The target is holo-[acyl-carrier-protein] synthase from Chlamydiota: MIRGLGIDIIEVARINKVLEGENGRSFLERVFTSTESDYCRRHRSSAKHFAGRWAAKEAIAKALGTGLREEINWTDIEILNDDQGKPYVILSGRLNQKFENPNIMISISHCDTHASAVAIWTT

The starting binder is an antibody Fv: VH: QVQLVQSGAEVKKPGASVKVSCKAFGYTFTSYYIHWVRQAPGQGLEWVGWINPNNGGTKYAQKFQGRVTMTRDTSISTAYMELSRLRSDDTAVYYCARLPLTPSLGQRDVWGQGTMVTVSS VL: DIQMTQSPSSVSASVGDRVTIACRASQDILLYLNWYQQRPGKAPQLLIYAADQLASGVPSRFSGSGSGTDFTLTINSLQPEDFATYYCQQFERTPWTFGGGTKLEIK

A model of the two together, with the target as the first chain:
Amino acid sequence: MIRGLGIDIIEVARINKVLEGENGRSFLERVFTSTESDYCRRHRSSAKHFAGRWAAKEAIAKALGTGLREEINWTDIEILNDDQGKPYVILSGRLNQKFENPNIMISISHCDTHASAVAIWTT
Amino acid sequence: QVQLVQSGAEVKKPGASVKVSCKAFGYTFTSYYIHWVRQAPGQGLEWVGWINPNNGGTKYAQKFQGRVTMTRDTSISTAYMELSRLRSDDTAVYYCARLPLTPSLGQRDVWGQGTMVTVSS
Amino acid sequence: DIQMTQSPSSVSASVGDRVTIACRASQDILLYLNWYQQRPGKAPQLLIYAADQLASGVPSRFSGSGSGTDFTLTINSLQPEDFATYYCQQFERTPWTFGGGTKLEIK
Repeated sequence: MIRGLGIDIIEVARINKVLEGENGRSFLERVFTSTESDYCRRHRSSAKHFAGRWAAKEAIAKALGTGLREEINWTDIEILNDDQGKPYVILSGRLNQKFENPNIMISISHCDTHASAVAIWTT
Repeated sequence: QVQLVQSGAEVKKPGASVKVSCKAFGYTFTSYYIHWVRQAPGQGLEWVGWINPNNGGTKYAQKFQGRVTMTRDTSISTAYMELSRLRSDDTAVYYCARLPLTPSLGQRDVWGQGTMVTVSS
Repeated sequence: DIQMTQSPSSVSASVGDRVTIACRASQDILLYLNWYQQRPGKAPQLLIYAADQLASGVPSRFSGSGSGTDFTLTINSLQPEDFATYYCQQFERTPWTFGGGTKLEIK
């Protein structure tokens, strides 16, 4: 049973602009875990991978229907990749407790200019 | 056309309550949060809180906690804000609005016309 | 609560001028900052969302910049219709909070 659905789209150029600014490191630390950042930096075009994960986190927040940031810290949501490179979600203990261990499925797509993600909350 | 239409002006005495309505038109009412924002005469904007019309969930600014109640009736696409134990410093225009919740592309706002609530002895 | 400090509180300018309005957050709000324009007797209207994204229908003479704690709204080549009050607003964490406003007046 589907309990929620979220979609988001973010411009890659926006991530580049933030990362080039003096607050880029702080932004990355507030939004991404070190594991996520390390994965994204291994790619030649790291900005689109950061944008994809950010879009995924926004989509997950929408799917959970929470009014977003005050119920979710961005590092409470971790987007990892399995051995085949498929993205999957790990939620913090706080979010798992709050939403009763939600099952979250995601898909991420990007091009040079945009990244998008969909999130489905299932039972 | 997407719009929010609010109930008319109210004059109240200190200690009374007021309930302002906000009727939504032109969109799926349950898909978007309704925010309440107030503005005292000659002053800036102040967020009062929000309601998720889908499930009735609310969040209030701390200074209004215990005095404000936000509700909705999905059958008539209408949100309500009730403020109790009114004081003279509650005199303000009260707006309902749909506001951006994410940095995503295509964010839009919709504001009601505002409801003047005057609290005077 | 996150305090939003706007400066200046008012500015007088002429048509064609470049105007810059500053907004500072008391703690890091990433890029979760909106700018609103409010004309006298009217509800506010979204001008810029998420620090630098122009809302639909907003002229390109408006721009926003910043992240973290320091943000700027810039109006290039001021027009008669731009005389209004401008508010910044953070949406990173509840309670959502607004700056005190900047009143832009014609010189």

The site comprises a strand from Asp8 to Glu11, a helical surface including Arg14, Phe27, Arg30, Trp54 and Glu58, and a loop from Gly65 to Glu71. Initially, the heavy chain's CDR-H3 reaches the strand, the light chain covers much of the helical surface, and both touch the loop.

Binder residues are labelled heavy or light and numbered sequentially along each chain; unlabelled residues belong to the target. Each mutant is compared with its parent, the best design so far. All structures and effects on binding are computed predictions, not measurements.

## Mutant 1: heavy 102

Putting valine in place of heavy Thr102 should make binding much weaker. The threonine rests against Glu58 and Leu68, whereas the mutant cannot be placed reliably on the target. Valine has nearly the same shape, so the likely cause is losing a hydroxyl beside a charged residue.

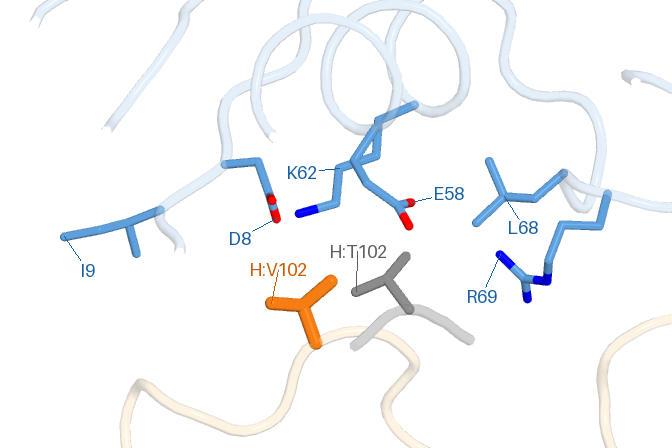
Valine (orange) in place of heavy Thr102 (gray), overlaid on the parent's pose, with target Asp8, Glu58, Lys62 and Leu68 in blue. In every panel, a dashed line is a polar contact in that particular model; the text counts only contacts that most of the models share.

## Mutant 2: heavy 103

The prediction ranks valine in place of heavy Pro103 above the parent. Both residues lie against Trp54 and Glu58 and hydrogen-bond to Arg14 through the backbone. Elsewhere, heavy Lys59 gains a salt bridge to Glu70 and heavy Ser104 settles against Asp8. Removing the proline ring may let the loop adjust while keeping a compact nonpolar contact. The change is carried forward.

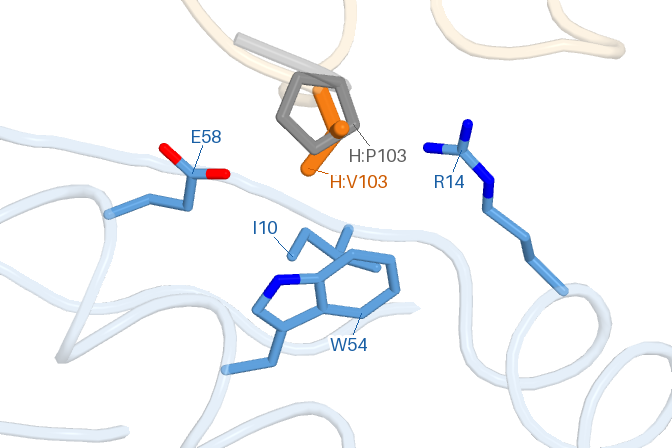
Valine in place of heavy Pro103, beside Ile10, Arg14, Trp54 and Glu58.

## Mutant 3: light 49

With arginine in place of light Tyr49, the binder is expected to bind about as tightly. This framework tyrosine has no consistent target contact, and arginine only grazes Arg14. The position seems peripheral, and the parent stays.

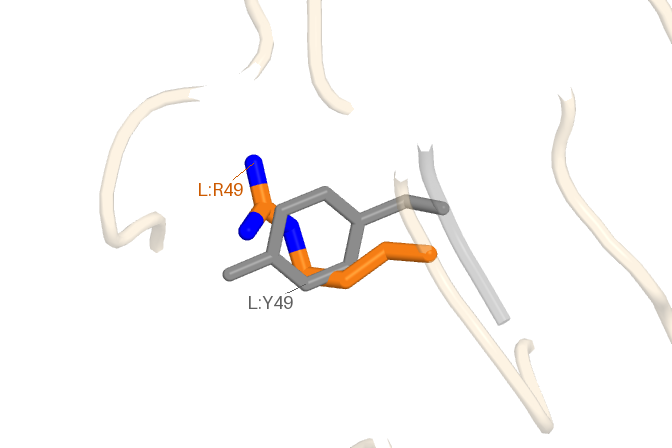
Arginine in place of light Tyr49, with no target residue near enough to show.

## Mutant 4: heavy 102 and 104, light 32

A mutant with isoleucine in place of heavy Thr102, glycine in place of heavy Ser104 and histidine in place of light Tyr32 is predicted to associate far less readily. No dependable bound structure emerges. In the parent, the serine hydrogen-bonds to Asp8 and the tyrosine to Trp54, Glu58 and Trp74. Disturbing those bonds could be costly, as could again removing the hydroxyl at heavy 102.

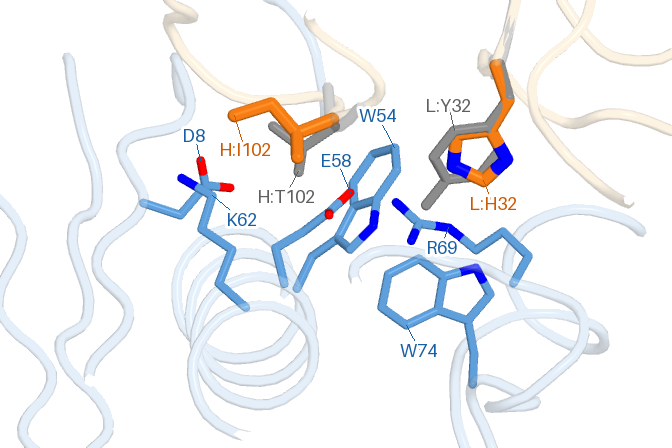
Histidine at light 32 and isoleucine at heavy 102, with Trp54, Glu58, Lys62 and Trp74.

## Mutant 5: heavy 102 and 105, light 96

After receiving serine in place of heavy Thr102, valine in place of heavy Leu105 and phenylalanine in place of light Trp96, the binder is expected to bind much as before. Serine trades packing against Glu58 and Lys62 for faint contact with Asp8 and Lys62. Valine preserves the backbone bond to Ile9, and phenylalanine newly reaches Leu68. The set is not adopted, but its tolerance fits a need for the hydroxyl at heavy 102.

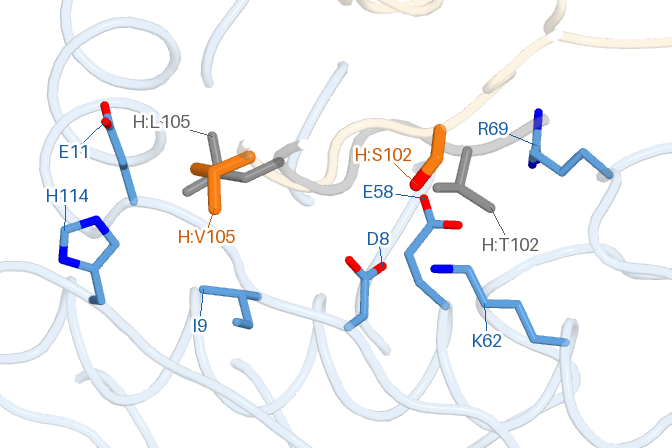
Valine at heavy 105 and serine at heavy 102, near Asp8, Ile9, Glu11 and Lys62.

## Mutant 6: heavy 33 and 104, light 30 and 92

Introducing threonine in place of heavy Tyr33, arginine in place of heavy Ser104, aspartate in place of light Leu30 and tyrosine in place of light Glu92 should weaken binding greatly. The mutant has no trustworthy placement, and several causes are plausible. Aspartate brings charge to a nonpolar contact with Phe27 and Val31, tyrosine cannot keep the salt bridge to Arg30, and arginine may be too bulky beside Asp8.

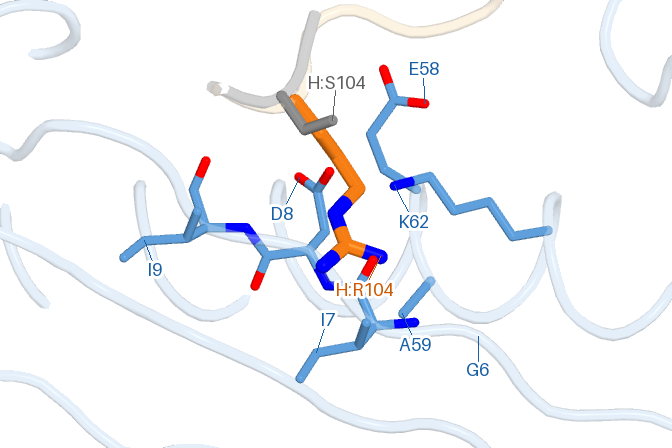
Arginine in place of heavy Ser104, overlaid on the parent's pose near Asp8, Ile9, Glu58 and Lys62.

## Mutant 7: heavy 101, 102 and 105, light 52

Modelling ranks methionine in place of heavy Leu101, serine in place of heavy Thr102, valine in place of heavy Leu105 and tryptophan in place of light Asp52, taken together, above the parent. Methionine makes a backbone hydrogen bond to Arg69, which the leucine only brushes. Tryptophan gives up salt bridges to Arg14 and Lys17 to lie against both residues and Val18; long basic side chains offer an aromatic ring considerable surface. The serine and valine also appear in the neutral mutant 5, which points toward the other two changes without isolating either. All four are carried forward.

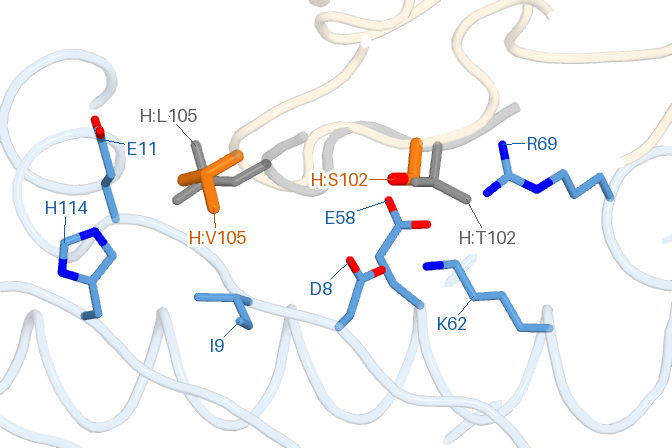
Valine at heavy 105 and serine at heavy 102, with Asp8, Ile9, Glu11 and Glu58.

## Mutant 8: heavy 33, light 28 and 32

With histidine in place of heavy Tyr33, asparagine in place of light Asp28 and tryptophan in place of light Tyr32, predicted binding is about unchanged. Histidine gains a hydrogen bond to Glu71, while asparagine exchanges the Arg30 salt bridge for a hydrogen bond to Asn23. Tryptophan loses the tyrosine's hydrogen bonds but presses against Phe27, Arg69 and Trp74. Gains and losses appear to cancel, and the parent stays.

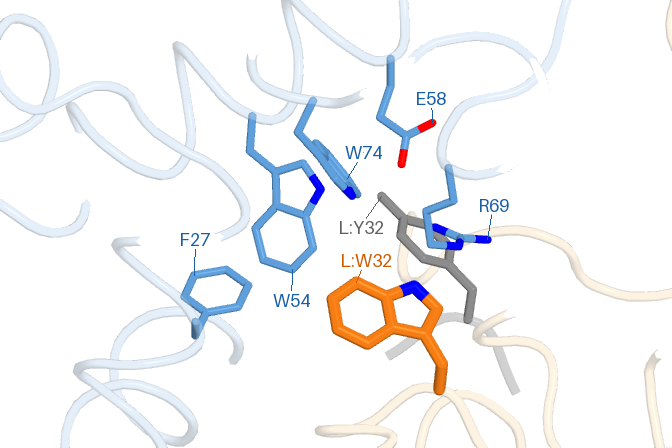
Tryptophan in place of light Tyr32, among Phe27, Trp54, Glu58, Arg69 and Trp74.

## Mutant 9: light 92

The mutant with aspartate in place of light Glu92 is predicted to associate less readily. Glutamate forms a salt bridge with Arg30, while aspartate only skims Arg30, Arg69 and Glu70. The charge is the same, so the shorter side chain probably lacks the reach in this parent.

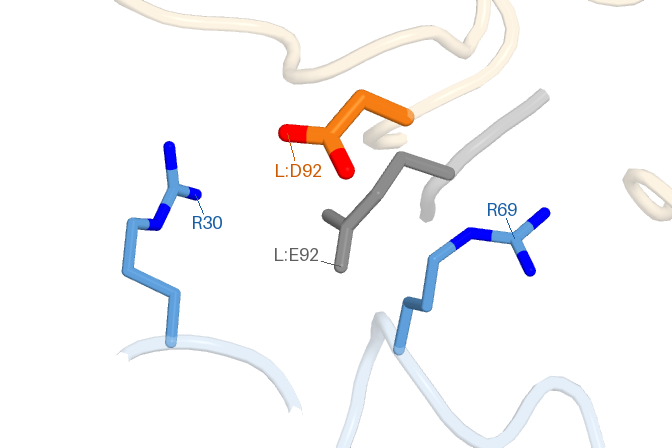
Aspartate in place of light Glu92, near Arg30 and Arg69.

## Mutant 10: heavy 33 and 104, light 32 and 92

After taking leucine in place of heavy Tyr33, methionine in place of heavy Ser104, phenylalanine in place of light Tyr32 and tyrosine in place of light Glu92, the binder is expected to bind far more loosely. Its position on the target becomes uncertain. The changes remove groups that bond to Asp8, Arg30, Trp54, Glu58 and Trp74, although their individual costs cannot be separated.

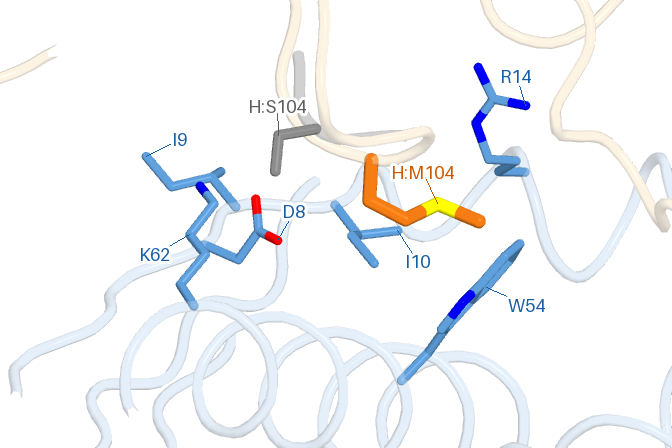
Methionine in place of heavy Ser104, overlaid on the parent's pose near Asp8, Ile9, Ile10 and Lys62.

## Mutant 11: light 30

Putting alanine in place of light Leu30 should make binding weaker. Leucine covers Phe27, Arg30 and Val31, but alanine reaches only Phe27, and nearby light Tyr32 loses its hydrogen bond to Trp74. This largely nonpolar patch seems to need more than a methyl group to fill it.

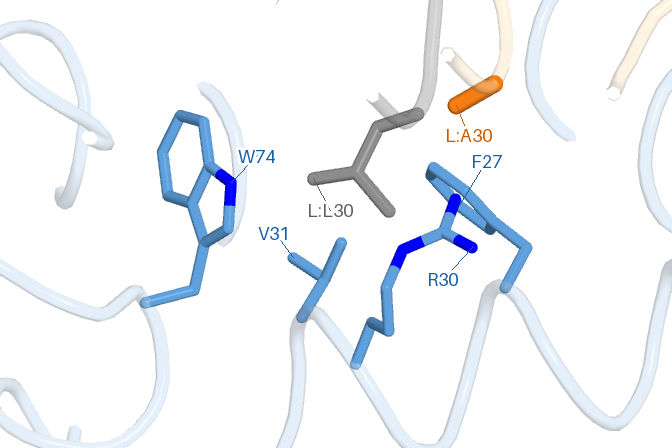
Alanine in place of light Leu30, with Phe27, Arg30, Val31 and Trp74.

## Mutant 12: heavy 59

The calculation puts leucine in place of heavy Lys59 roughly level with the parent. Here the lysine leans on Glu70 without a salt bridge, and leucine makes no lasting contact. That packing apparently contributes little, and the parent stays.

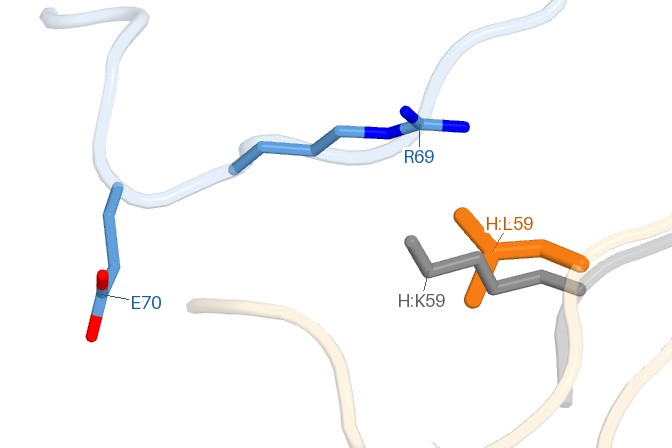
Leucine in place of heavy Lys59, near Arg69 and Glu70.

## Mutant 13: heavy 57, light 92 and 96

With asparagine in place of heavy Gly57, aspartate in place of light Glu92 and phenylalanine in place of light Trp96, the binder is expected to bind more tightly. Asparagine hydrogen-bonds to Glu71 and phenylalanine meets Glu70, both from positions without stable contacts in the parent. Heavy Tyr33 also engages Gly67, Glu70 and Glu71.

The aspartate, unfavorable alone, now bridges to Arg30, while light Asp28 loses its own bridge. Broader contact with the target loop plausibly explains the gain, though no single change can be credited. All three are carried forward.

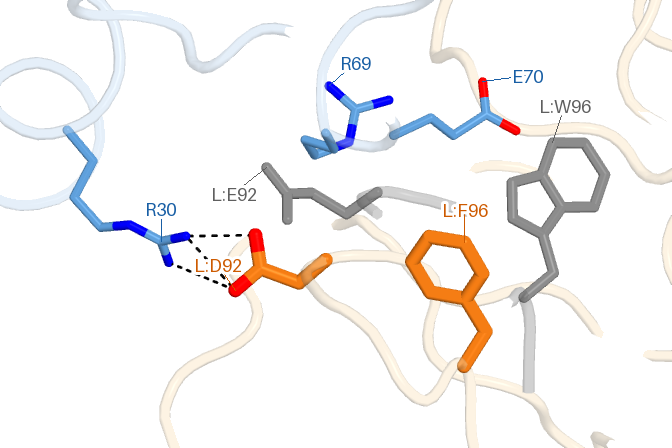
Aspartate at light 92 and phenylalanine at light 96, with Arg30, Arg69 and Glu70.

## Mutant 14: heavy 35

The mutant with lysine in place of heavy His35 is predicted to associate much less readily. Histidine hydrogen-bonds to Glu70, but lysine finds no steady partner despite its complementary charge. The binder shifts, and heavy Tyr33 loses its packing against Thr66, Glu70 and Glu71. Geometry seems to matter more than charge here.

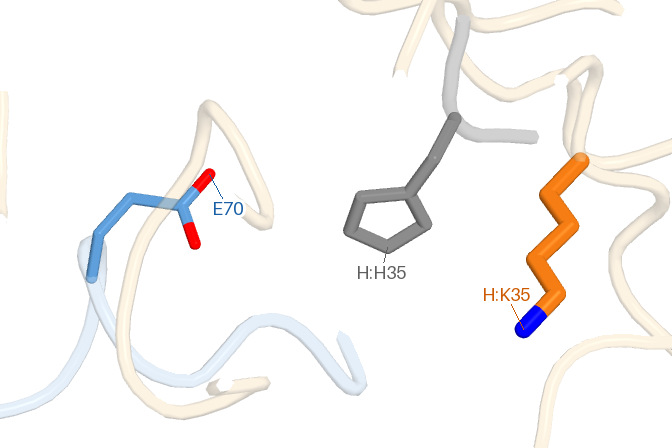
Lysine in place of heavy His35, with Glu70.

## Mutant 15: light 52, 53 and 91

After receiving tyrosine in place of light Trp52, arginine in place of light Gln53 and tyrosine in place of light Phe91, the binder is expected to bind much more loosely. Light 52 leaves Lys17 and light 53 leaves Arg14, both bonding to Glu11 instead. Light 91 keeps its backbone bond to Arg69 but loses the packing. The binder moves and heavy Tyr33 releases Glu70 and Glu71, which may outweigh the new bonds.

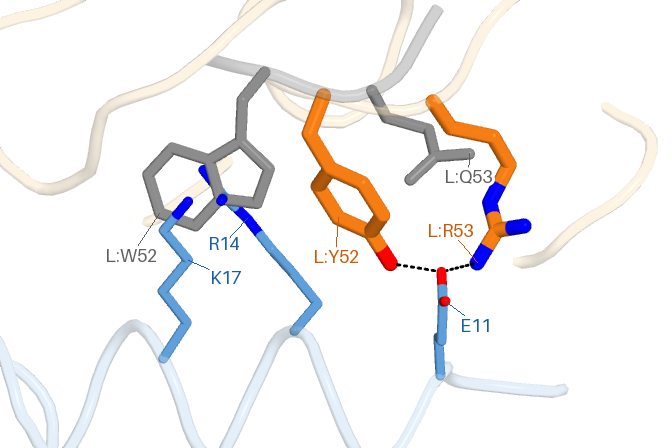
Tyrosine at light 52 and arginine at light 53, near Glu11, Arg14 and Lys17.

## Mutant 16: heavy 57, 103 and 105, light 52

Introducing arginine in place of heavy Asn57, proline in place of heavy Val103, leucine in place of heavy Val105 and aspartate in place of light Trp52 should make binding far weaker. Arginine forms a salt bridge to Glu71 but approaches the like-charged Lys98, and heavy Tyr33 and heavy Asn52 lose loop contacts. The other changes restore starting residues with much their original contacts, including salt bridges to Arg14 and Lys17. Both charge repulsion and the reversal of earlier gains may contribute.

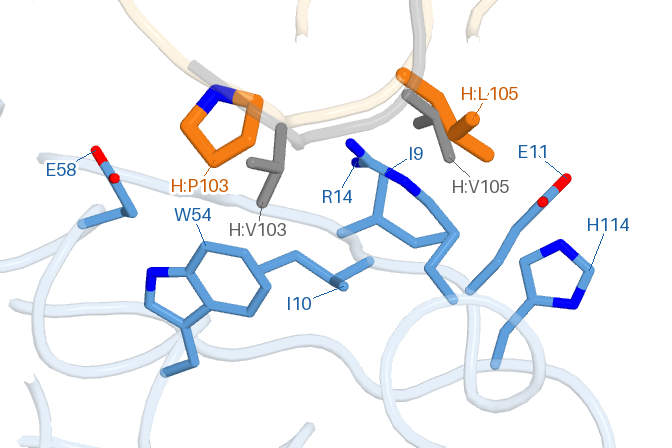
Leucine at heavy 105 and proline at heavy 103, with Ile9, Glu11, Arg14 and Trp54.

## Mutant 17: light 29

The prediction ranks valine in place of light Ile29 far below the parent. Isoleucine only grazes Arg30, and losing that contact does not explain so large an effect. Heavy Tyr33 and heavy Asn57 also lose packing against the target loop, so the isoleucine may act indirectly, shaping CDR-L1 and how the binder sits.

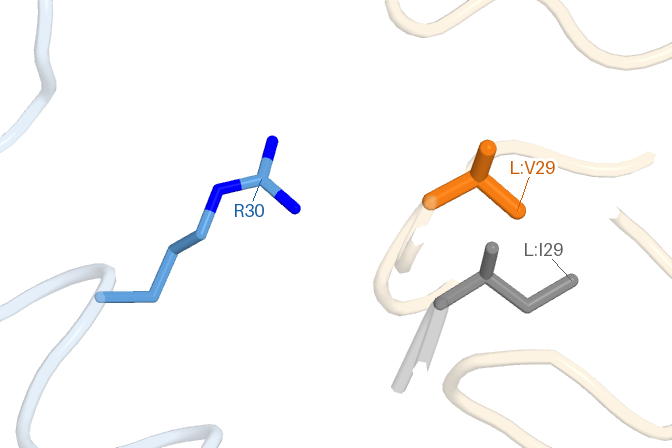
Valine in place of light Ile29, near Arg30.

## The resulting design

The best design overall is mutant 13: VH: QVQLVQSGAEVKKPGASVKVSCKAFGYTFTSYYIHWVRQAPGQGLEWVGWINPNNGNTKYAQKFQGRVTMTRDTSISTAYMELSRLRSDDTAVYYCARLPMSVSVGQRDVWGQGTMVTVSS VL: DIQMTQSPSSVSASVGDRVTIACRASQDILLYLNWYQQRPGKAPQLLIYAAWQLASGVPSRFSGSGSGTDFTLTINSLQPEDFATYYCQQFDRTPFTFGGGTKLEIK

It carries Asn57, Met101, Ser102, Val103 and Val105 in the heavy chain, and Trp52, Asp92 and Phe96 in the light chain. Its predicted binding is far better than the starting binder's, with moderate confidence in the modelled interface.

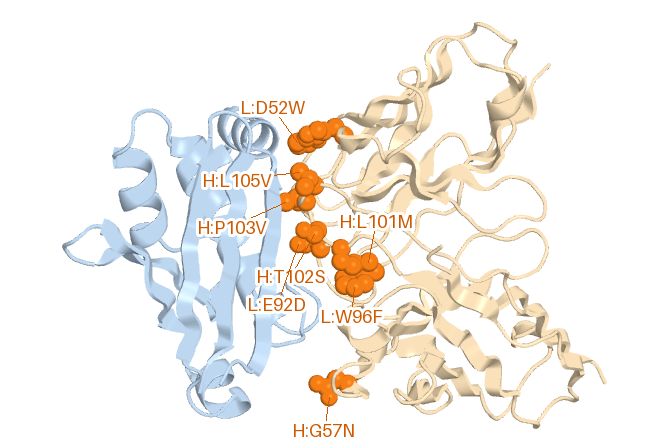
The whole final complex, with the target pale blue, the binder pale orange and side chains that differ from the start as orange spheres.

## What this target wants

Around the strand and Glu58, the predictions favor compact CDR-H3 side chains. Heavy 102 is best given a hydroxyl, and heavy Ser104 bonds to Asp8, although its replacements are tested only in combinations. Valine suits heavy 103 against Arg14 and Trp54, while valine or leucine at heavy 105 supports backbone pairing with Ile9.

On the helices, they favor substantial nonpolar or aromatic surfaces: light Leu30 against Phe27, a large aromatic at light 32, and probably light Trp52 across Arg14 and Lys17. An acid at light 92 pairs with Arg30, with the better length depending on its surroundings.

At the loop, they favor neutral hydrogen-bonding partners for Glu70 and Glu71, supplied by the heavy chain's Tyr33, His35, Asn52, Asn55 and Asn57. Heavy Trp50 and light Phe96 add aromatic packing, and the backbones of heavy 101 and light 91 hold Arg69.

The predictions argue against a purely nonpolar side chain at heavy 102 and against trimming light Ile29 or light Leu30. They also give no support to adding positive charge simply because a target acid is nearby: every mutant with a new lysine or arginine at heavy 35, 57 or 104, or at light 53, is predicted to bind far more weakly, though only heavy 35 is tested alone.